Residue replacements in a minibinder for the PKD domain of human polycystin-1

Target, the polycystin-1 PKD domain: GWLMVAASPNPAAVNTSVTLSAELAGGSGVVYTWSLEEGLSWETSEPFTTHSFPTPGLHLVTMTAGNPLGSANATVEVDVQVPVSGL

Starting binder, 92 residues: MLEEYDKEVRERFKGENVYRVILKKKLLDKIKTHLKSLIKEMGLKDLPAKLFSEEDFYVLYIAEPDEEIAKKIIEKIKEEFPDEGLEIKKVQ

The two are predicted to dock like this:
Amino acid sequence: GWLMVAASPNPAAVNTSVTLSAELAGGSGVVYTWSLEEGLSWETSEPFTTHSFPTPGLHLVTMTAGNPLGSANATVEVDVQVPVSGL
Amino acid sequence: MLEEYDKEVRERFKGENVYRVILKKKLLDKIKTHLKSLIKEMGLKDLPAKLFSEEDFYVLYIAEPDEEIAKKIIEKIKEEFPDEGLEIKKVQ
């Protein structure tokens, strides 16, 4: 099997909602754990969640998909930027 | 449905202080941002959370082994979102 995590949009603007989504070849009863920055460990039953990043830069999100028989993880790098503006 | 969620989360976080927060869906990103700020402000290593999605609201569980830290986290959440209709209860 295979496991992937994607972020959309990516690149993303600061303080805007980014959808993190998991894709896996198979599995049942899967619990998704999203390692959101700064110590927040976020579990969902669905293979997606949303998150807003308040600071620019490269943010690493690790997603772990698991059930009683095992687990696997995947990582995505979200490129968060401040939109161009002028005077 | 809340009873079943409470039971699952109680088992998942045995021995920890667990609080249930029911929130309107539009508040999720703000709650996440606030929790990240609290983790940094209070010097926590982590803050486990479990989320269930209902049609019109989220049910969020927050787990913390230290009772005084857990109470402080909940107090800070109430202070930040006083008029947003959050429903907060300790899970037995």
């Amino acid at each position: 099997g295979w496991l992937m995590v994607a972020a959309s949009p990516n690149p993303a603007a600061v303080n805007t909602s980014v959808t993190l989504s998991a894709e896996l070849a198979g599995g049942s009863g899967v619990v998704y754990t999203w390692s959101l920055e700064e110590g927040l460990s976020w579990e969902t039953s669905e293979p997606f969640t949303t998150h807003s990043f308040p600071t620019p830069g490269l943010h690493l999100v690790t997603m772990t998909a698991g059930n009683p028989l095992g687990s696997a993880n995947a990582t995505v790098e979200v490129d968060v930027q401040v939109p161009v503006s002028g005077l | 449905m809340l009873e079943e969620y409470d039971k699952e989360v109680r088992e998942r976080f045995k021995g920890e202080n667990v609080y249930r927060v029911i929130l309107k869906k539009k508040l999720l990103d703000k709650i996440k941002t606030h929790l990240k700020s609290l983790i940094k402000e209070m010097g926590l290593k982590d803050l486990p959370a479990k989320l269930f999605s209902e049609e019109d609201f989220y049910v969020l569980y927050i787990a913390e082994p230290d009772e005084e830290i857990a109470k402080k986290i909940i107090e800070k959440i109430k202070e930040e979102f006083p008029d947003e209709g959050l429903e907060i209860k300790k899970v037995q």

The site centres on the target strand from G39 to T44, which includes hydrophobic L40 and W42 and acidic E43. The target's E37 and E38 lead into this strand, and its T50, H51, S52 and P54 lie nearby. All structures and binding effects described here are computed rather than measured.

Q: How would K32→L/A49→Q change the interaction with the target? K32 is in the binder's second helix and A49 in its second strand. Their partners are unknown, since the starting design cannot be placed reliably on the target.

A: It would probably weaken it, according to the prediction. The variant has no dependable placement either, so contacts cannot explain the result. The starting design remains the best design so far.

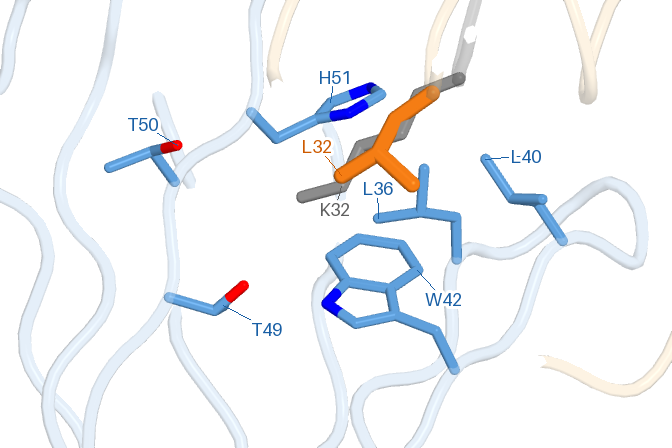
Binder K32→L near target L40, W42 and H51, with the old side chain gray, the new one orange and target residues blue. Each close-up shows one of several predicted models, with close polar atoms joined by dashes; the text follows the consensus of the predictions, so the two can differ.

Q: Is the D46→K variant, which reverses a charge in a binder loop with no established contacts, predicted to be the better binder?

A: No, it is predicted to be comparable to the start. How it sits on the target is still uncertain, and the replacement is not kept.

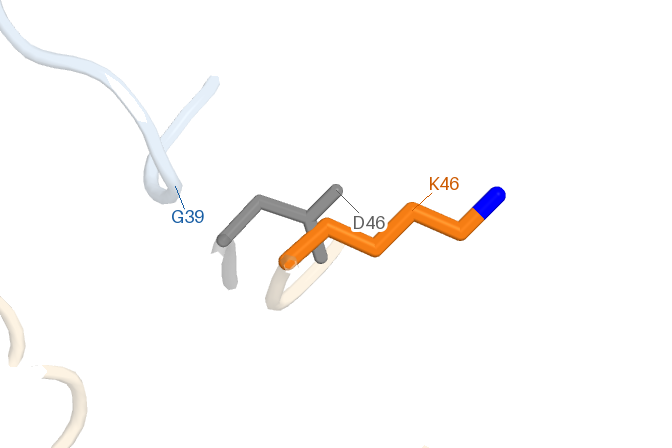
Binder D46→K beside target G39.

Q: How would you describe the impact of K32→L/K50→A on binding? It removes lysines from the binder's second helix and second strand, neither with a known partner.

A: Negative, the prediction says. Losing positive charge might be unhelpful near an acidic site, but there is no trustworthy complex to support this, and neither replacement can be blamed alone.

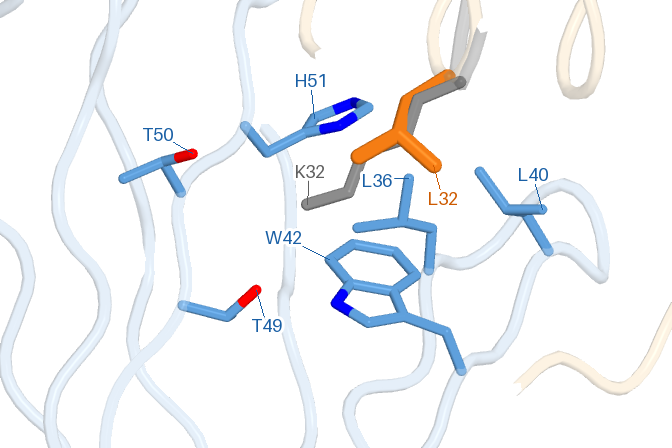
Binder K32→L with target L36, L40, W42 and H51.

Q: Could K14→P/H34→L boost affinity for the target? K14 lies in a binder loop and H34 in the second helix, and their contacts are undetermined.

A: No, predicted binding stays level. A rigid proline and a hydrophobic leucine together leave the binding geometry unresolved, and both are set aside.

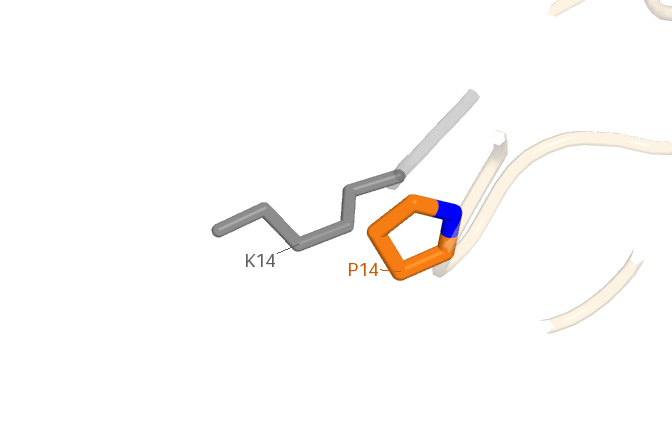
Binder K14→P, with no target residue close enough to draw.

Q: How would I39→Y/P48→Q change the interaction? These positions, in the binder's second helix and second strand, have no assignable partners in the starting design.

A: It would probably weaken the predicted binding. The variant finds no clear position on the target, so the cause remains open.

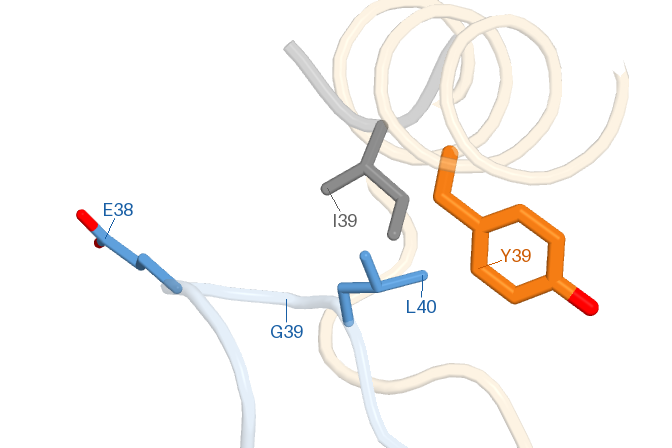
Binder I39→Y near target E38, G39 and L40.

Q: Is L47→Q/K50→Y predicted to give the better binder? Both residues belong to the binder's second strand, and what they touch is unresolved.

A: No, it is predicted to be probably worse. It gives up an aliphatic side chain and a positive charge at once, and no reliable structure shows whether either matters. The start is still the best design so far.

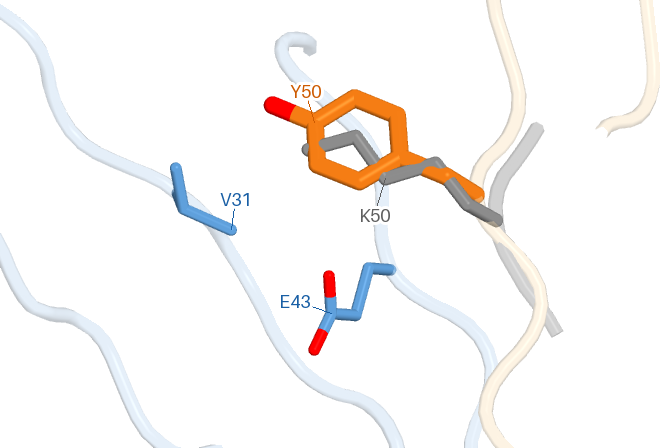
Binder K50→Y with target V31 and E43.

Q: What impact would T33→N/P48→R have on binding? T33 is in the binder's second helix and P48 in its second strand, again without known contacts.

A: Strongly positive, by prediction, and the binder now takes a defined position. Its N33 hydrogen-bonds to the backbone of target S52, and its R48 rests against target S41. The asparagine amide may anchor the helix, while removing proline, which lacks a backbone NH, may help the strand pair with its neighbours. The credit cannot be divided, and both replacements are carried forward.

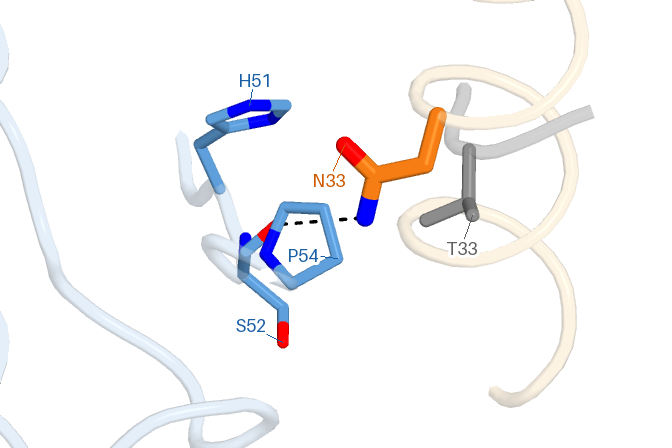
Binder T33→N with target H51, S52 and P54.

Q: Could D46→K boost the affinity of this new design, in which the binder's loop residue D46 lies against target G39?

A: Yes, it is expected to boost binding. K46 only grazes target G39 and S41, so direct contacts do not explain the gain. A positive charge may suit the nearby target E37 and E38 better than a negative one, perhaps only once the binder is seated, as the same replacement is neutral in the starting design. K46 joins the best design so far.

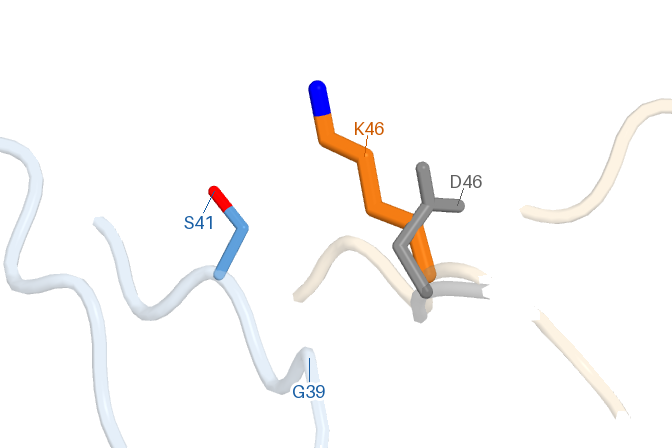
Binder D46→K beside target G39 and S41.

Q: How would R12→Y change the interaction? R12, in the binder's first helix, forms a salt bridge with target E43.

A: It is predicted to weaken it greatly. Y12 touches E43 and hydrogen-bonds to it, but a neutral hydroxyl is probably a poor substitute for a charge pair. Elsewhere, binder K32 shifts from target H51 to L36, and binder K36 trades its salt bridge with target E37 for a hydrogen bond to the S52 backbone. R12 stays.

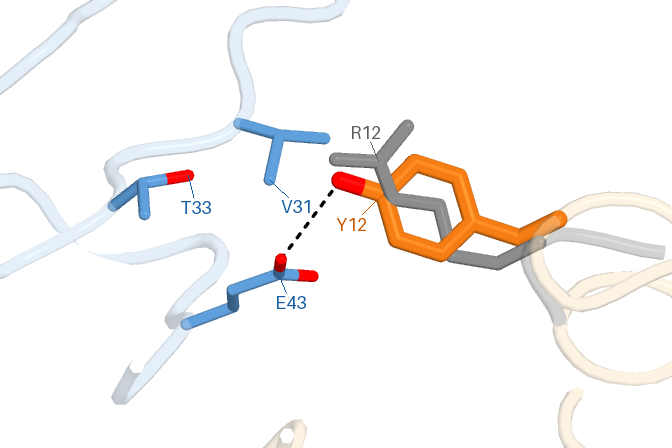
Binder R12→Y with target V31, T33 and E43.

Q: Is the I39→T variant predicted to be the better binder? I39, in the binder's second helix, sits against target E38 and L40.

A: No, it is predicted to be far worse, and the binder can no longer be placed with confidence. Threonine is smaller and more polar than isoleucine, so it likely fails to give target L40 the same hydrophobic cover.

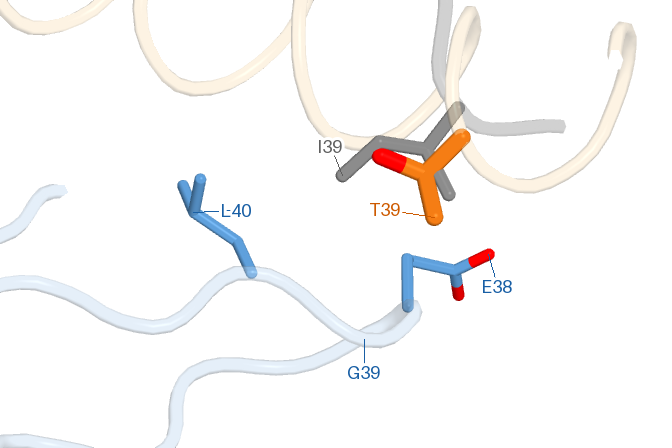
Binder I39→T near target E38, G39 and L40.

Q: How would you describe the impact of A49→L? In the binder's second strand, A49 makes backbone hydrogen bonds with target S41 and E43 and touches W42.

A: Positive, with a large predicted gain. L49 preserves that backbone pairing and packs against target L40, S41 and W42, probably filling hydrophobic space that alanine's methyl group leaves open. The binder's helix contacts also shift: D29 gains contact with target H51 and a hydrogen bond to the S52 backbone, and N33 hydrogen-bonds to H51. Binder L28, L35 and K36 lose their packing against target W42, L40 and E37, respectively. L49 is carried forward.

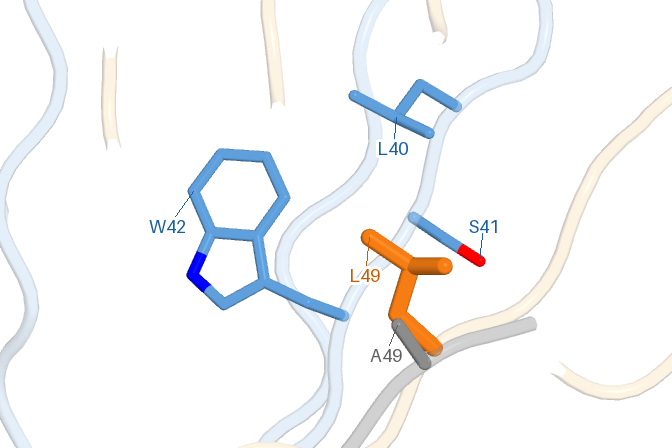
Binder A49→L with target L40, S41 and W42.

Q: Could I39→Y boost affinity, now that the binder's helix residue I39 contacts target G39 and L40?

A: No, it sharply reduces predicted binding. Y39 lies against target E38 and G39 and leaves L40. Binder K36 picks up contact with L40, but binder K32 loses it, and target G39 loses both its contact with binder K46 and its backbone hydrogen bond with binder L47. The ring seems too bulky here. Given the threonine result, the position appears to need both isoleucine's size and its nonpolar character.

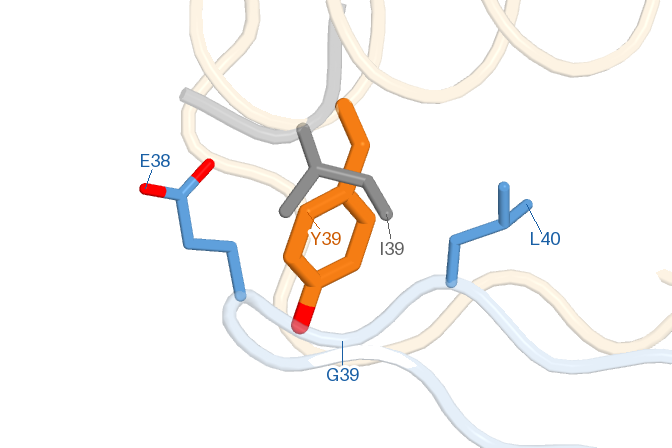
Binder I39→Y beside target E38, G39 and L40.

Q: How would L47→F change the interaction? L47, in the binder's second strand, pairs backbone to backbone with target G39 and S41 and packs against L40.

A: It would greatly weaken the modelled binding. F47 only brushes target L40, and its backbone hydrogen bonds are gone. Binder D29 and N33 lose hydrogen bonds to the target's S52 backbone and H51, respectively, and binder K32 leaves L40. New contacts from binder K36 to target L40 and binder K50 to target S45 do not compensate. The rigid ring probably pushes the paired strands apart, and L47 is retained.

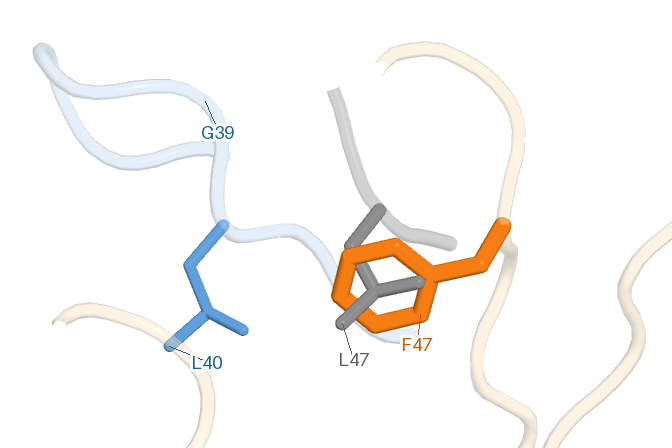
Binder L47→F with target G39 and L40.

Q: Is K32→T predicted to give the better binder? From the binder's second helix, K32 lies across target L40, W42 and H51 and hydrogen-bonds to H51 and the T50 backbone.

A: No, the two are predicted to be comparable. The shorter T32 keeps the W42 contact and the H51 hydrogen bond. Binder I39 loses touch with target G39, while binder K36 gains a hydrogen bond to H51 and binder K40 a salt bridge with target E38. These gains may offset the losses. The best design so far keeps K32.

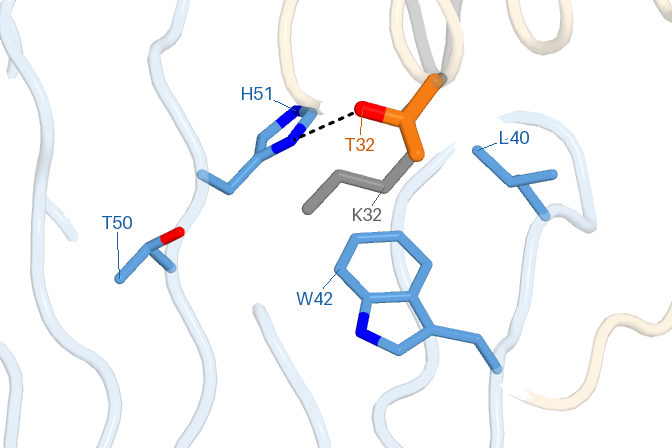
Binder K32→T with target L40, W42, T50 and H51.

Q: What impact would K45→H have? K45 is in a binder loop and only skims target E38 and G39.

A: Negligible, by prediction. H45 makes the same glancing contacts, which suggests that this side chain contributes little to the interface. The replacement is not adopted.

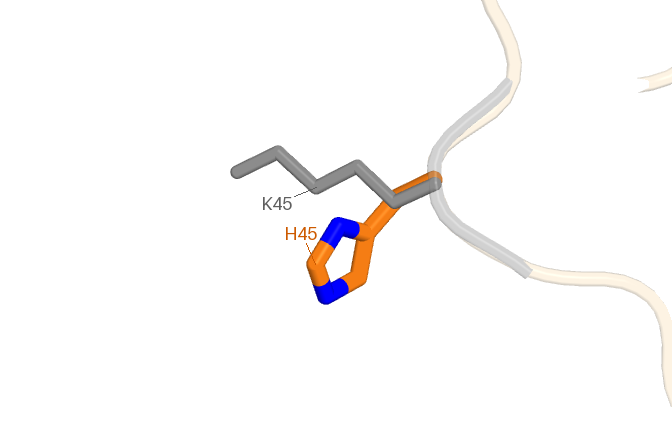
Binder K45→H, with no target residue near enough to be shown.

Q: Could D29→N boost affinity? D29, in the binder's second helix, touches target H51 and S52 and hydrogen-bonds to both the backbone and the side chain of S52.

A: No, binding is expected to stay level. N29 still rests against both residues but loses the hydrogen bonds, so fit may matter more here than those bonds or the charge. D29 remains.

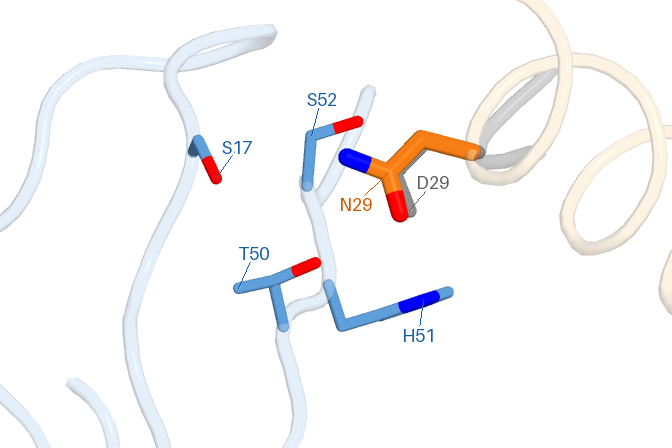
Binder D29→N with target T50, H51 and S52.

The best design overall carries T33→N/D46→K/P48→R/A49→L. It is predicted to bind far better than the start, and its interface is modelled with confidence.

Final binder: MLEEYDKEVRERFKGENVYRVILKKKLLDKIKNHLKSLIKEMGLKKLRLKLFSEEDFYVLYIAEPDEEIAKKIIEKIKEEFPDEGLEIKKVQ

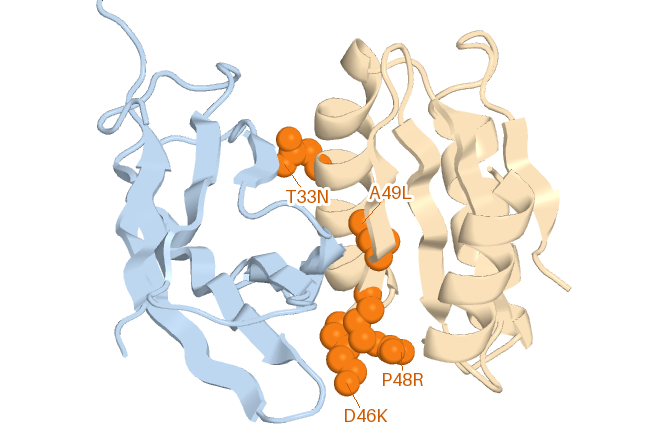
The final complex, with the target pale blue, the binder pale orange and the side chains that differ from the start as orange spheres.

For this target, the predictions favor a binder strand that pairs with the target's strand, through the backbones of binder L47, L49 and L51 and target G39, S41 and E43. They favor medium-sized aliphatic side chains around target L40 and W42, with isoleucine at binder position 39 and leucine at 47 and 49. Positive charge suits target E43, which forms salt bridges with binder R12 and K50, although only R12 is tested alone. Lysine is also preferred to aspartate at binder position 46 once the binder is seated.

Binder N33, facing target H51, S52 and P54, is favored together with arginine in place of proline at 48. Binder positions 29, 32 and 45 tolerate asparagine, threonine and histidine, respectively. The predictions argue against aromatic rings at 39 or 47, a small polar residue at 39, leaving only alanine at 49, and trading the charge at 12 for tyrosine.